User: An arginine in a loop of the target, with two glycines right after it, marks the site. The target is a dinitrogenase iron-molybdenum cofactor biosynthesis domain-containing protein from Thermococcaceae: MHIVVATTRGGLDDFVSQHFGRAQTFTVVDVDESGNITDVRVVPNPAHSAPRAAGIQAAQFCIDNGANAVIAGTFGPNASQVLQTAGIKFISVPPMMTVEQAIKTFLHEEL

The starting binder is an antibody Fv: VH: QVQLQESGPGLVAPSQSLSITCTVSGFSITNKDINWVRQPPGKGLEWLGMIINEVQKSYNSALKSRLSISKDNSKSQVFLKMNSLHTDDTARYYCARQRRAGLDYWGQGTTVTVSS VL: DIVLTQSPASLSASVGETVTITCRASGNIKNKLAWYQQKQGKSPQLLVYYASRLADGVPSRFSGSGSGTQYSLKINSLQPDDFGSYYCQHSYNNPSTFGGGTKLEIK

Folding the sequences together gives this model.
Amino acid sequence: MHIVVATTRGGLDDFVSQHFGRAQTFTVVDVDESGNITDVRVVPNPAHSAPRAAGIQAAQFCIDNGANAVIAGTFGPNASQVLQTAGIKFISVPPMMTVEQAIKTFLHEEL
Amino acid sequence: QVQLQESGPGLVAPSQSLSITCTVSGFSITNKDINWVRQPPGKGLEWLGMIINEVQKSYNSALKSRLSISKDNSKSQVFLKMNSLHTDDTARYYCARQRRAGLDYWGQGTTVTVSS
Amino acid sequence: DIVLTQSPASLSASVGETVTITCRASGNIKNKLAWYQQKQGKSPQLLVYYASRLADGVPSRFSGSGSGTQYSLKINSLQPDDFGSYYCQHSYNNPSTFGGGTKLEIK
């Protein structure tokens, strides 16, 4: 399972970014069938500097990277539409939640 | 319970290489963000680089051609290598854990003197 | 690279006074700013993370504030143990950078 989390610096101990579309990076977390984290990658968000439609571009990037779920503080209406149409779960989390906390909360609710 | 401890060579000649080991206990370093910071005598802190894993590393822009950071998760160790040393590289070298937008645990540091 | 400009570079104050140290970033760091205290001969210690959150065990007379590009550390009712050097650091992106430091001396 590929879970994509909006971040700045990235990594499990970084905070989830408030806004999905213009997040600086995505932290991509791979999870096995038992709920264990098997890989962590931090990739630049190509939409971060987009002149317009950052939410759509970010959502498309997540689709192209095989995301099963996406986590951020908030999602704009355009990003939400693209993710929903693609069948990708997207989860809003409260402020001051780390990537690892958000992953564990999501897995608890899915498992 | 969380501890980081640096171990280095002490005195090194110019043009040689520096190798420092950070030994970690009290948490698993697998996919955790470990940073290197140095402090020349009487001066401020200078960030050197970080490692999460072998794909996710970053270095100080001015020093990146001379720096390499690696780790061994099974030994709970993080390694700093710096090539082509100058006397200006004389400093106390620290490893520290990055978590929640801060370096929450620091080692004691190890002093490296670059002198002929 | 994001540059942090810390001011003042040094200041003298008496026990019981309130001081404020500032850190200005060359770009928006979205509260990914930490403050450290370093006493002479010791490792730095985390005081504040995420601009305004106190690290465990840090007295409430310390407070961090700010957002965007402007951040401050305030120390109320200075104690003898508070004298030393203070650094800000951002972890918004890589490379991370430190401010130049502030030396707080007893008057």

How do they meet?

Model: Every structure and outcome here is a computed prediction, with nothing measured in a lab. H: and L: mark the binder's heavy and light chains, numbered sequentially, and unprefixed residues are the target's. That arginine, Arg9, forms a salt bridge with H:Asp33 and hydrogen bonds with H:Asn35 and L:Asn94. Its loop continues through Asp13, Asp14 and Phe15. The parent always means the best design so far.

User: Does H:Val55Gly + L:Tyr92Phe make a better or a worse binder?

Model: A far worse one, by prediction. H:Val55 in CDR-H2 has no steady target contact, while L:Tyr92 in CDR-L3 packs against Thr8 and Gln24 and hydrogen-bonds to Gln24. The variant has no reliable pose, and the edits' effects cannot be separated.

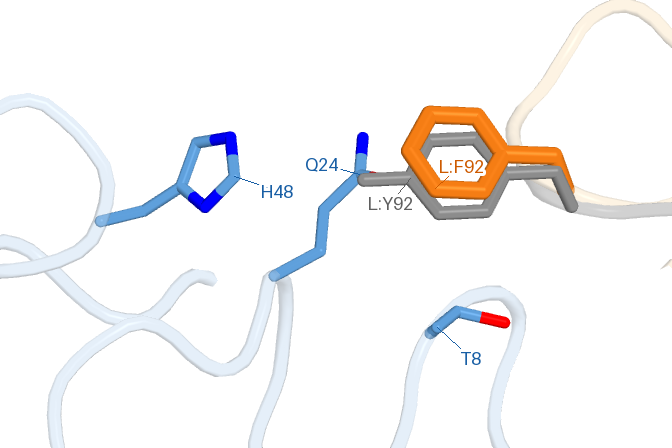
L:Tyr92Phe is overlaid on the parent's pose near Thr8, Gln24 and His48, with the old side chain gray, the new orange and target residues blue. Only one of the repeated predictions is pictured each time, with dashes for its possible hydrogen bonds; the description keeps to bonds found in a majority of the models.

User: Should I prioritize L:Tyr92Trp?

Model: No, predicted binding falls sharply. The tyrosine's backbone bonds to Thr8 and Arg9, and with tryptophan no dependable placement emerges. The larger ring may crowd that close approach.

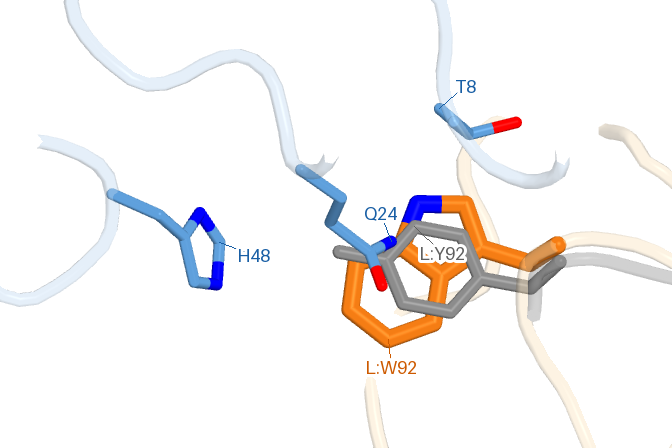
L:Tyr92Trp appears with Thr8, Gln24 and His48.

User: I need something at least as good as the parent. Does H:Ile52Ala clear that bar?

Model: No, it is predicted to fall far short. This CDR-H2 isoleucine only grazes Gly10, Gly11 and Val42, yet alanine leaves the docking uncertain. Its bulk may support the binder's own loop.

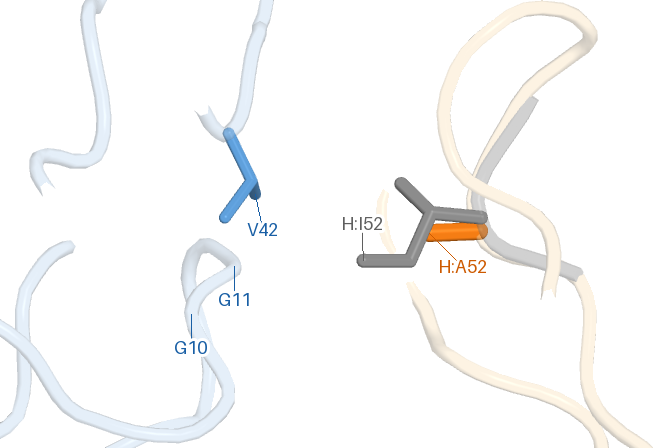
H:Ile52Ala is overlaid on the parent's pose beside Gly10, Gly11 and Val42.

User: What happens to affinity with L:Arg53Ile?

Model: Predicted affinity drops steeply. The CDR-L2 arginine lies against Met96, and the variant finds no convincing pose. Isoleucine could suit methionine chemically, but may lack the reach.

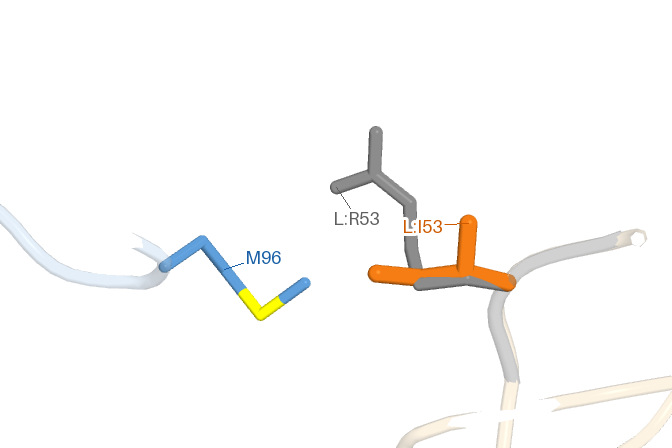
L:Arg53Ile is overlaid on the parent's pose beside Met96.

User: In what direction would H:Asp104Ala move binding?

Model: Far downward, in the prediction. This CDR-H3 aspartate has no steady target contact, so contacts don't explain why the modelled complex becomes unreliable. It may help shape the loop.

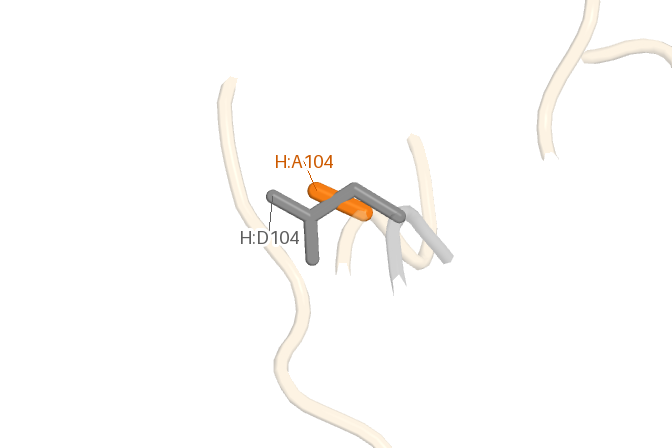
H:Asp104Ala appears with no target residue close enough to draw.

User: How does H:Arg99Tyr rank against the parent?

Model: Far below it in predicted binding. The CDR-H3 arginine packs against Asp13 and forms a salt bridge with it. Tyrosine cannot supply that charge, which may be why no firm pose remains.

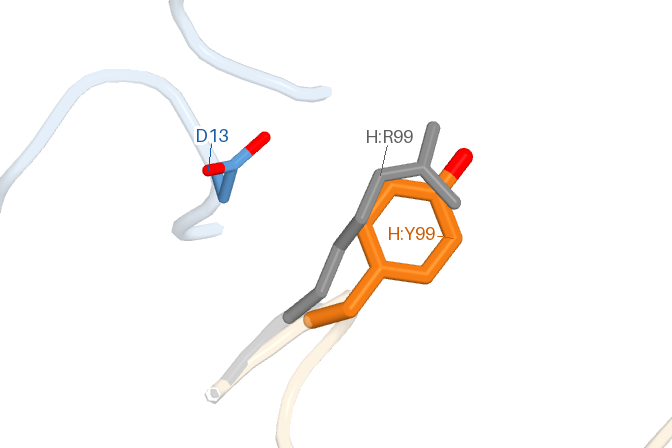
H:Arg99Tyr is overlaid on the parent's pose beside Asp13.

User: Is the binder better or worse with L:Tyr92Phe + L:Asn94Leu?

Model: Much worse, as modelled. These CDR-L3 edits remove polar groups from residues that hydrogen-bond to Gln24 and Arg9, respectively. The resulting placement is uncertain, and either edit could be responsible.

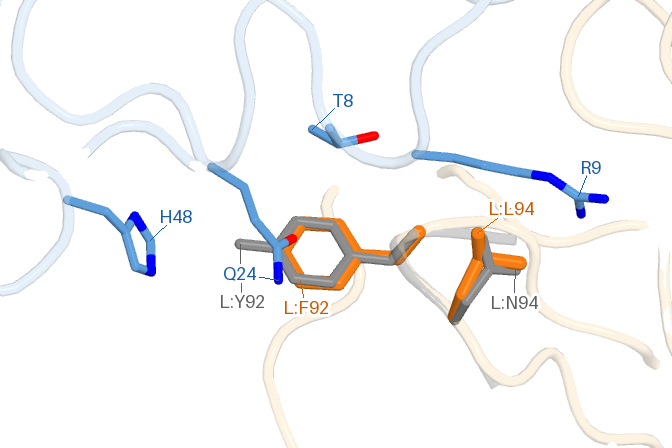
L:Tyr92Phe + L:Asn94Leu appears with Thr8, Arg9, Gln24 and His48.

User: Does H:Thr30Ile + L:Tyr92Phe deserve priority?

Model: Yes, predicted binding rises, and this becomes the parent. L:Phe92 keeps the packing on Thr8 and Gln24 and the backbone bonds to Thr8 and Arg9. Its hydrogen bond to Gln24 goes, as does H:Gln56's to the Val42 backbone. Neither residue at H:30 in CDR-H1 steadily touches the target. Contacts don't explain the gain and neither edit can claim it alone, though the tyrosine hydroxyl appears dispensable here.

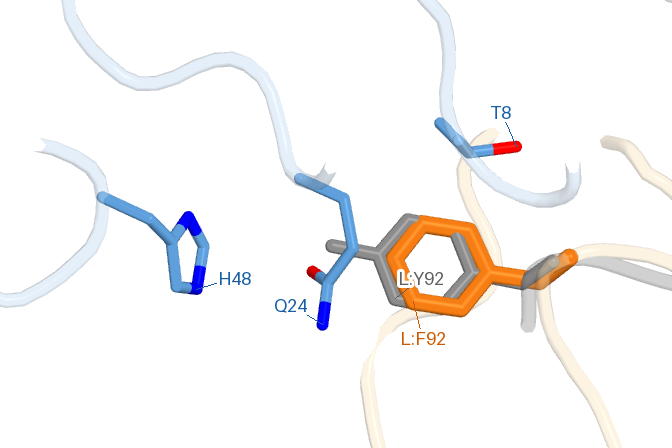
L:Tyr92Phe appears with Thr8, Gln24 and His48.

User: Does L:Asn94Leu alone at least match this parent?

Model: No, its predicted binding is far weaker. Leucine still packs against Arg9 but cannot hydrogen-bond to it, and H:Lys32 loses its salt bridge to Asp13. Arg9 seems to need a polar partner here, which may also explain the earlier variant carrying this edit.

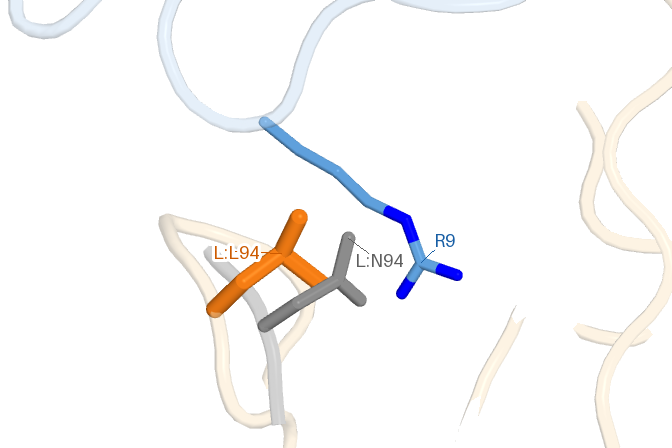
L:Asn94Leu appears with Arg9.

User: What does L:Ser91Gly do to affinity?

Model: Computed affinity plunges. The serine just brushes Thr8 and Arg9, but with glycine the binder has no trustworthy placement. Added flexibility could unsettle the neighbouring backbone bonds from L:Phe92.

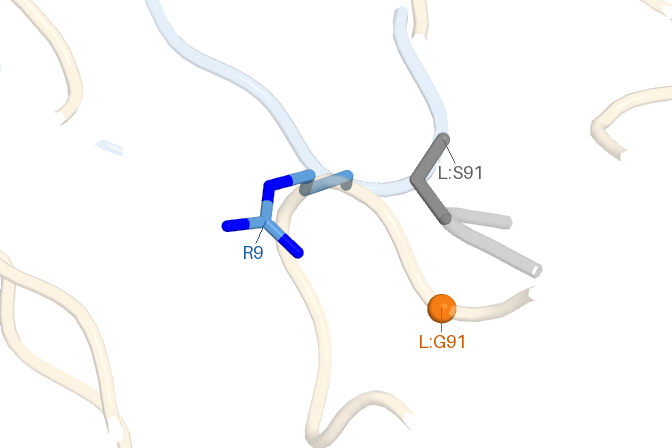
L:Ser91Gly is overlaid on the parent's pose beside Arg9.

User: Which way would H:Arg99Leu move binding?

Model: Sharply downward, by prediction. In this parent the arginine packs against Asp13, and leucine, like tyrosine, leaves the pose unresolved. Both results suggest that this acidic spot prefers a long, positive side chain.

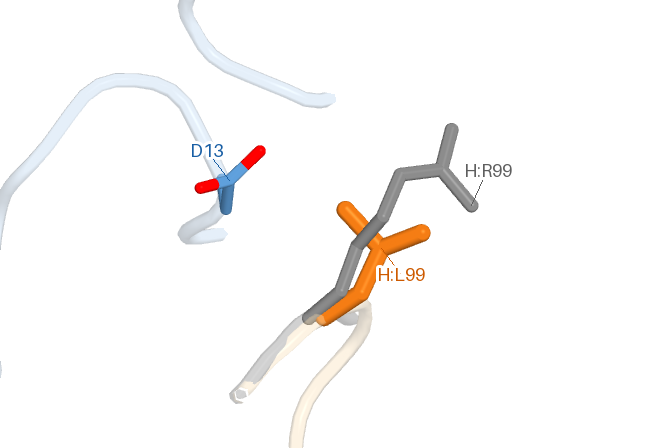
H:Arg99Leu is overlaid on the parent's pose beside Asp13.

User: Where does H:Lys32Arg rank?

Model: Above the parent in predicted binding, so it is carried forward. Both residues at this CDR-H1 position form salt bridges with Asp13 and the helix residue Glu100. With the partners unchanged, arginine's broader charged group may simply span the carboxylates better.

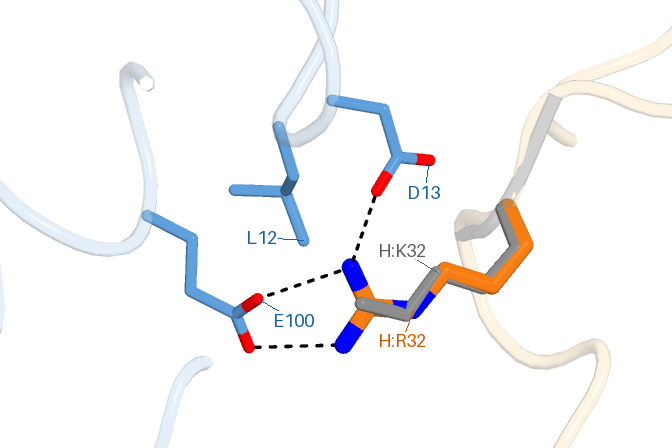
H:Lys32Arg appears with Leu12, Asp13 and Glu100.

User: Would H:Ile52Val + L:Phe92Asn give a better or a worse binder?

Model: A much worse one is predicted. Valine loses the light touch on Gly10 and Gly11. Asparagine keeps the backbone bonds and adds a hydrogen bond to Gln24, but gives up the ring's packing on Thr8 and Gln24. Elsewhere H:Met50 gains contact with Arg9, and H:Gln56 leaves Arg41. Lost packing is a plausible cause, though it cannot be pinned on either edit.

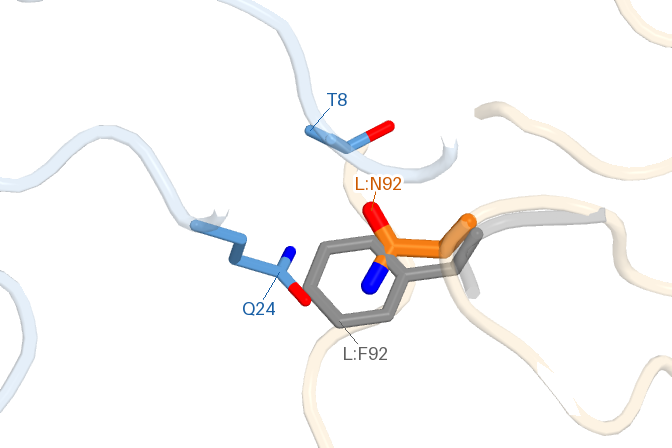
L:Phe92Asn appears with Thr8 and Gln24.

User: Should H:Gln56Tyr be a priority?

Model: Yes, modelled binding improves, making it the new parent. The CDR-H2 glutamine rests on the strand residues Arg41 and Val42. Tyrosine keeps the Val42 contact and hydrogen-bonds to the Arg9 backbone, while H:Met50 gains packing on Arg9 and L:Asn94 loses it. The ring probably helps by covering a hydrophobic residue while its hydroxyl reaches the loop.

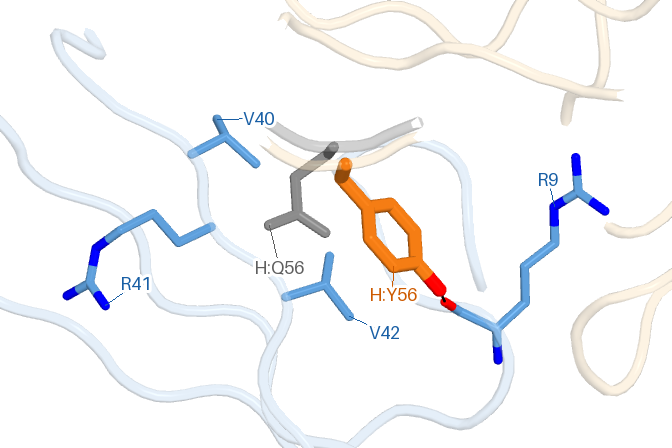
H:Gln56Tyr appears with Arg9, Val40, Arg41 and Val42.

User: Is L:Ser96Ala at least as good as the parent?

Model: Yes, it roughly matches it in the prediction, and the parent stays. Either residue at this CDR-L3 position only skims Arg9, so the hydroxyl seems to contribute little. L:Asn94 regains packing on Arg9 without evident benefit.

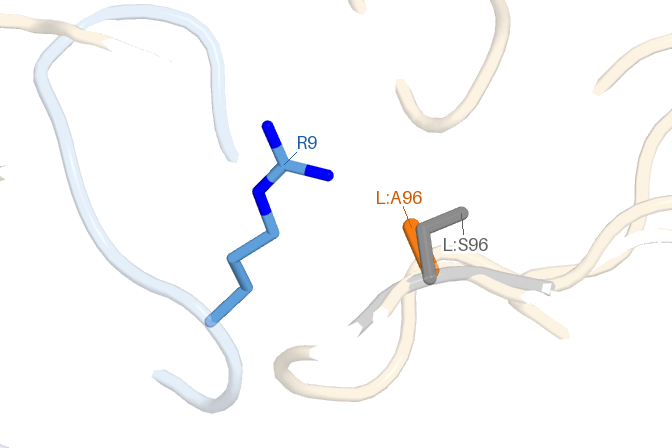
L:Ser96Ala appears with Arg9.

User: How does affinity respond to H:Arg100Trp?

Model: Predicted affinity falls a long way. Tryptophan in this CDR-H3 position keeps the backbone bond to Asp13 and the packing on Phe15 but loses Thr98, while L:Asn94 gains packing on Arg9. A rigid, neutral ring may fit poorly beside this acidic loop.

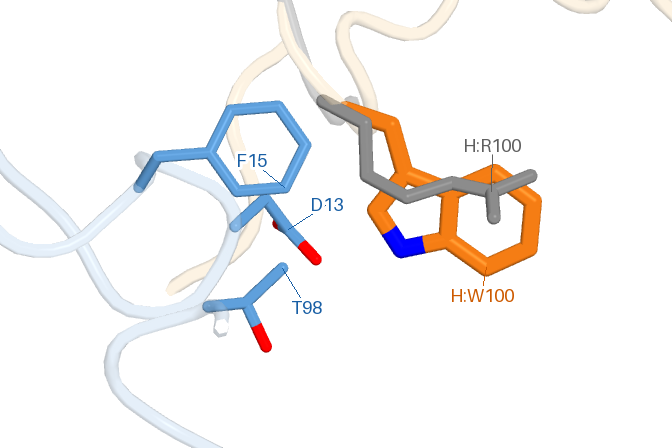
H:Arg100Trp appears with Asp13, Phe15 and Thr98.

User: In what direction does H:Asp33Arg + H:Tyr56Thr take binding?

Model: Steeply downward, as computed, with no credible pose. The first edit puts a positive charge in place of Arg9's salt-bridge partner, and the second removes the ring linking Val42 to the Arg9 backbone. Repulsion is plausible, but neither edit is isolated.

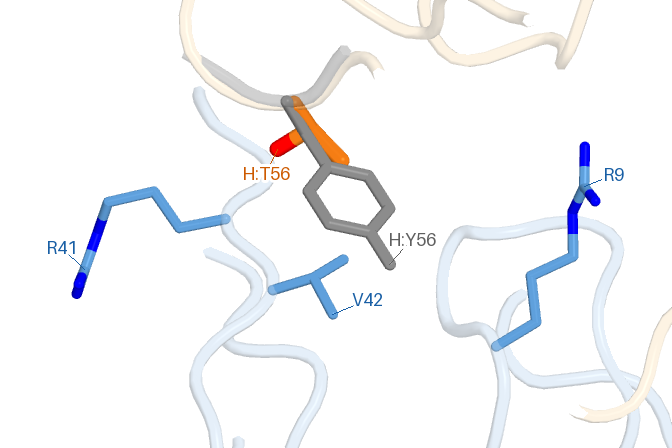
H:Tyr56Thr is overlaid on the parent's pose near Arg9, Arg41 and Val42.

User: How should H:Arg100Met + L:Tyr50Leu be ranked?

Model: Far below the parent in predicted binding. Methionine retains the contacts with Asp13, Phe15 and Thr98, leucine in CDR-L2 still meets Phe15 and Met96, and L:Asn94 gains packing on Arg9. Contacts therefore don't explain the drop. Losing arginine's charge would fit the H:Arg100Trp result too, but losing the aromatic ring could also matter.

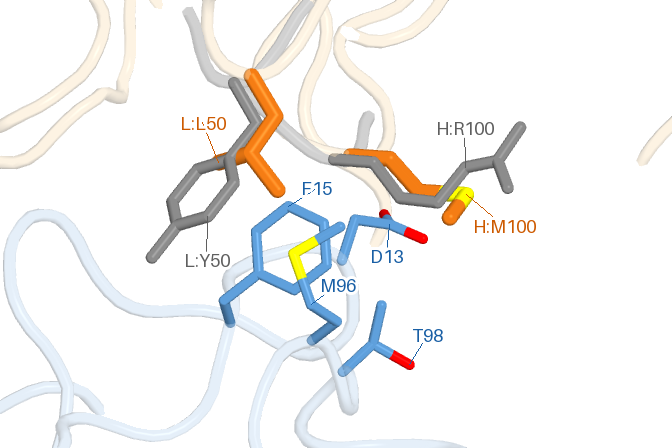
H:Arg100Met + L:Tyr50Leu appears with Asp13, Phe15, Met96 and Thr98.

User: Which design is best overall?

Model: The one carrying H:Thr30Ile + H:Lys32Arg + H:Gln56Tyr + L:Tyr92Phe, which has a confidently modelled interface and is predicted to bind far better than the start: VH: QVQLQESGPGLVAPSQSLSITCTVSGFSIINRDINWVRQPPGKGLEWLGMIINEVYKSYNSALKSRLSISKDNSKSQVFLKMNSLHTDDTARYYCARQRRAGLDYWGQGTTVTVSS VL: DIVLTQSPASLSASVGETVTITCRASGNIKNKLAWYQQKQGKSPQLLVYYASRLADGVPSRFSGSGSGTQYSLKINSLQPDDFGSYYCQHSFNNPSTFGGGTKLEIK

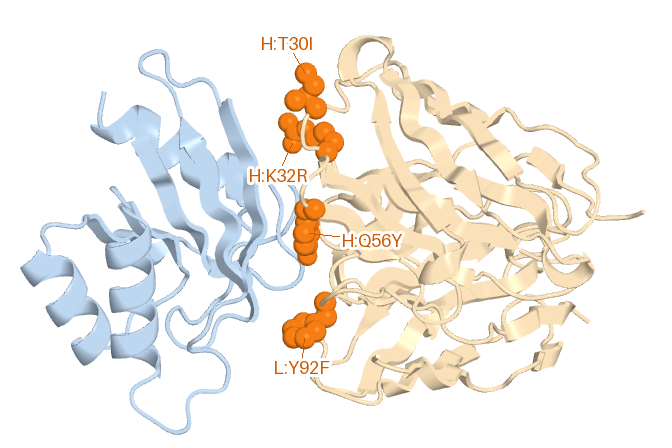
The final complex shows the target in pale blue and the binder in pale orange, with side chains that differ from the start as orange spheres.

User: What does this target want from a binder?

Model: The predictions favor surrounding Arg9 with acidic and polar partners: H:Asp33, H:Asn35 and L:Asn94. Around Asp13 they favor positive side chains, with H:Arg32 also reaching Glu100, H:Arg99 pairing with Asp13, and H:Arg100 lying across Phe15 and Thr98. L:Lys32 pairs with Asp14, though no variant probes it.

The best design also uses rings for packing: H:Tyr56 on Val42, with its hydroxyl available to the Arg9 backbone, L:Phe92 on Thr8 and Gln24, and L:Tyr50 on Phe15 and Met96. Only the first is supported by a single-edit gain.

The predictions argue against neutral replacements for H:Arg99, H:Arg100 or L:Arg53, leucine at L:94 and tryptophan at L:92. They also discourage trimming H:Ile52, H:Asp104 or L:Ser91, which seem to matter despite little or no contact with the target.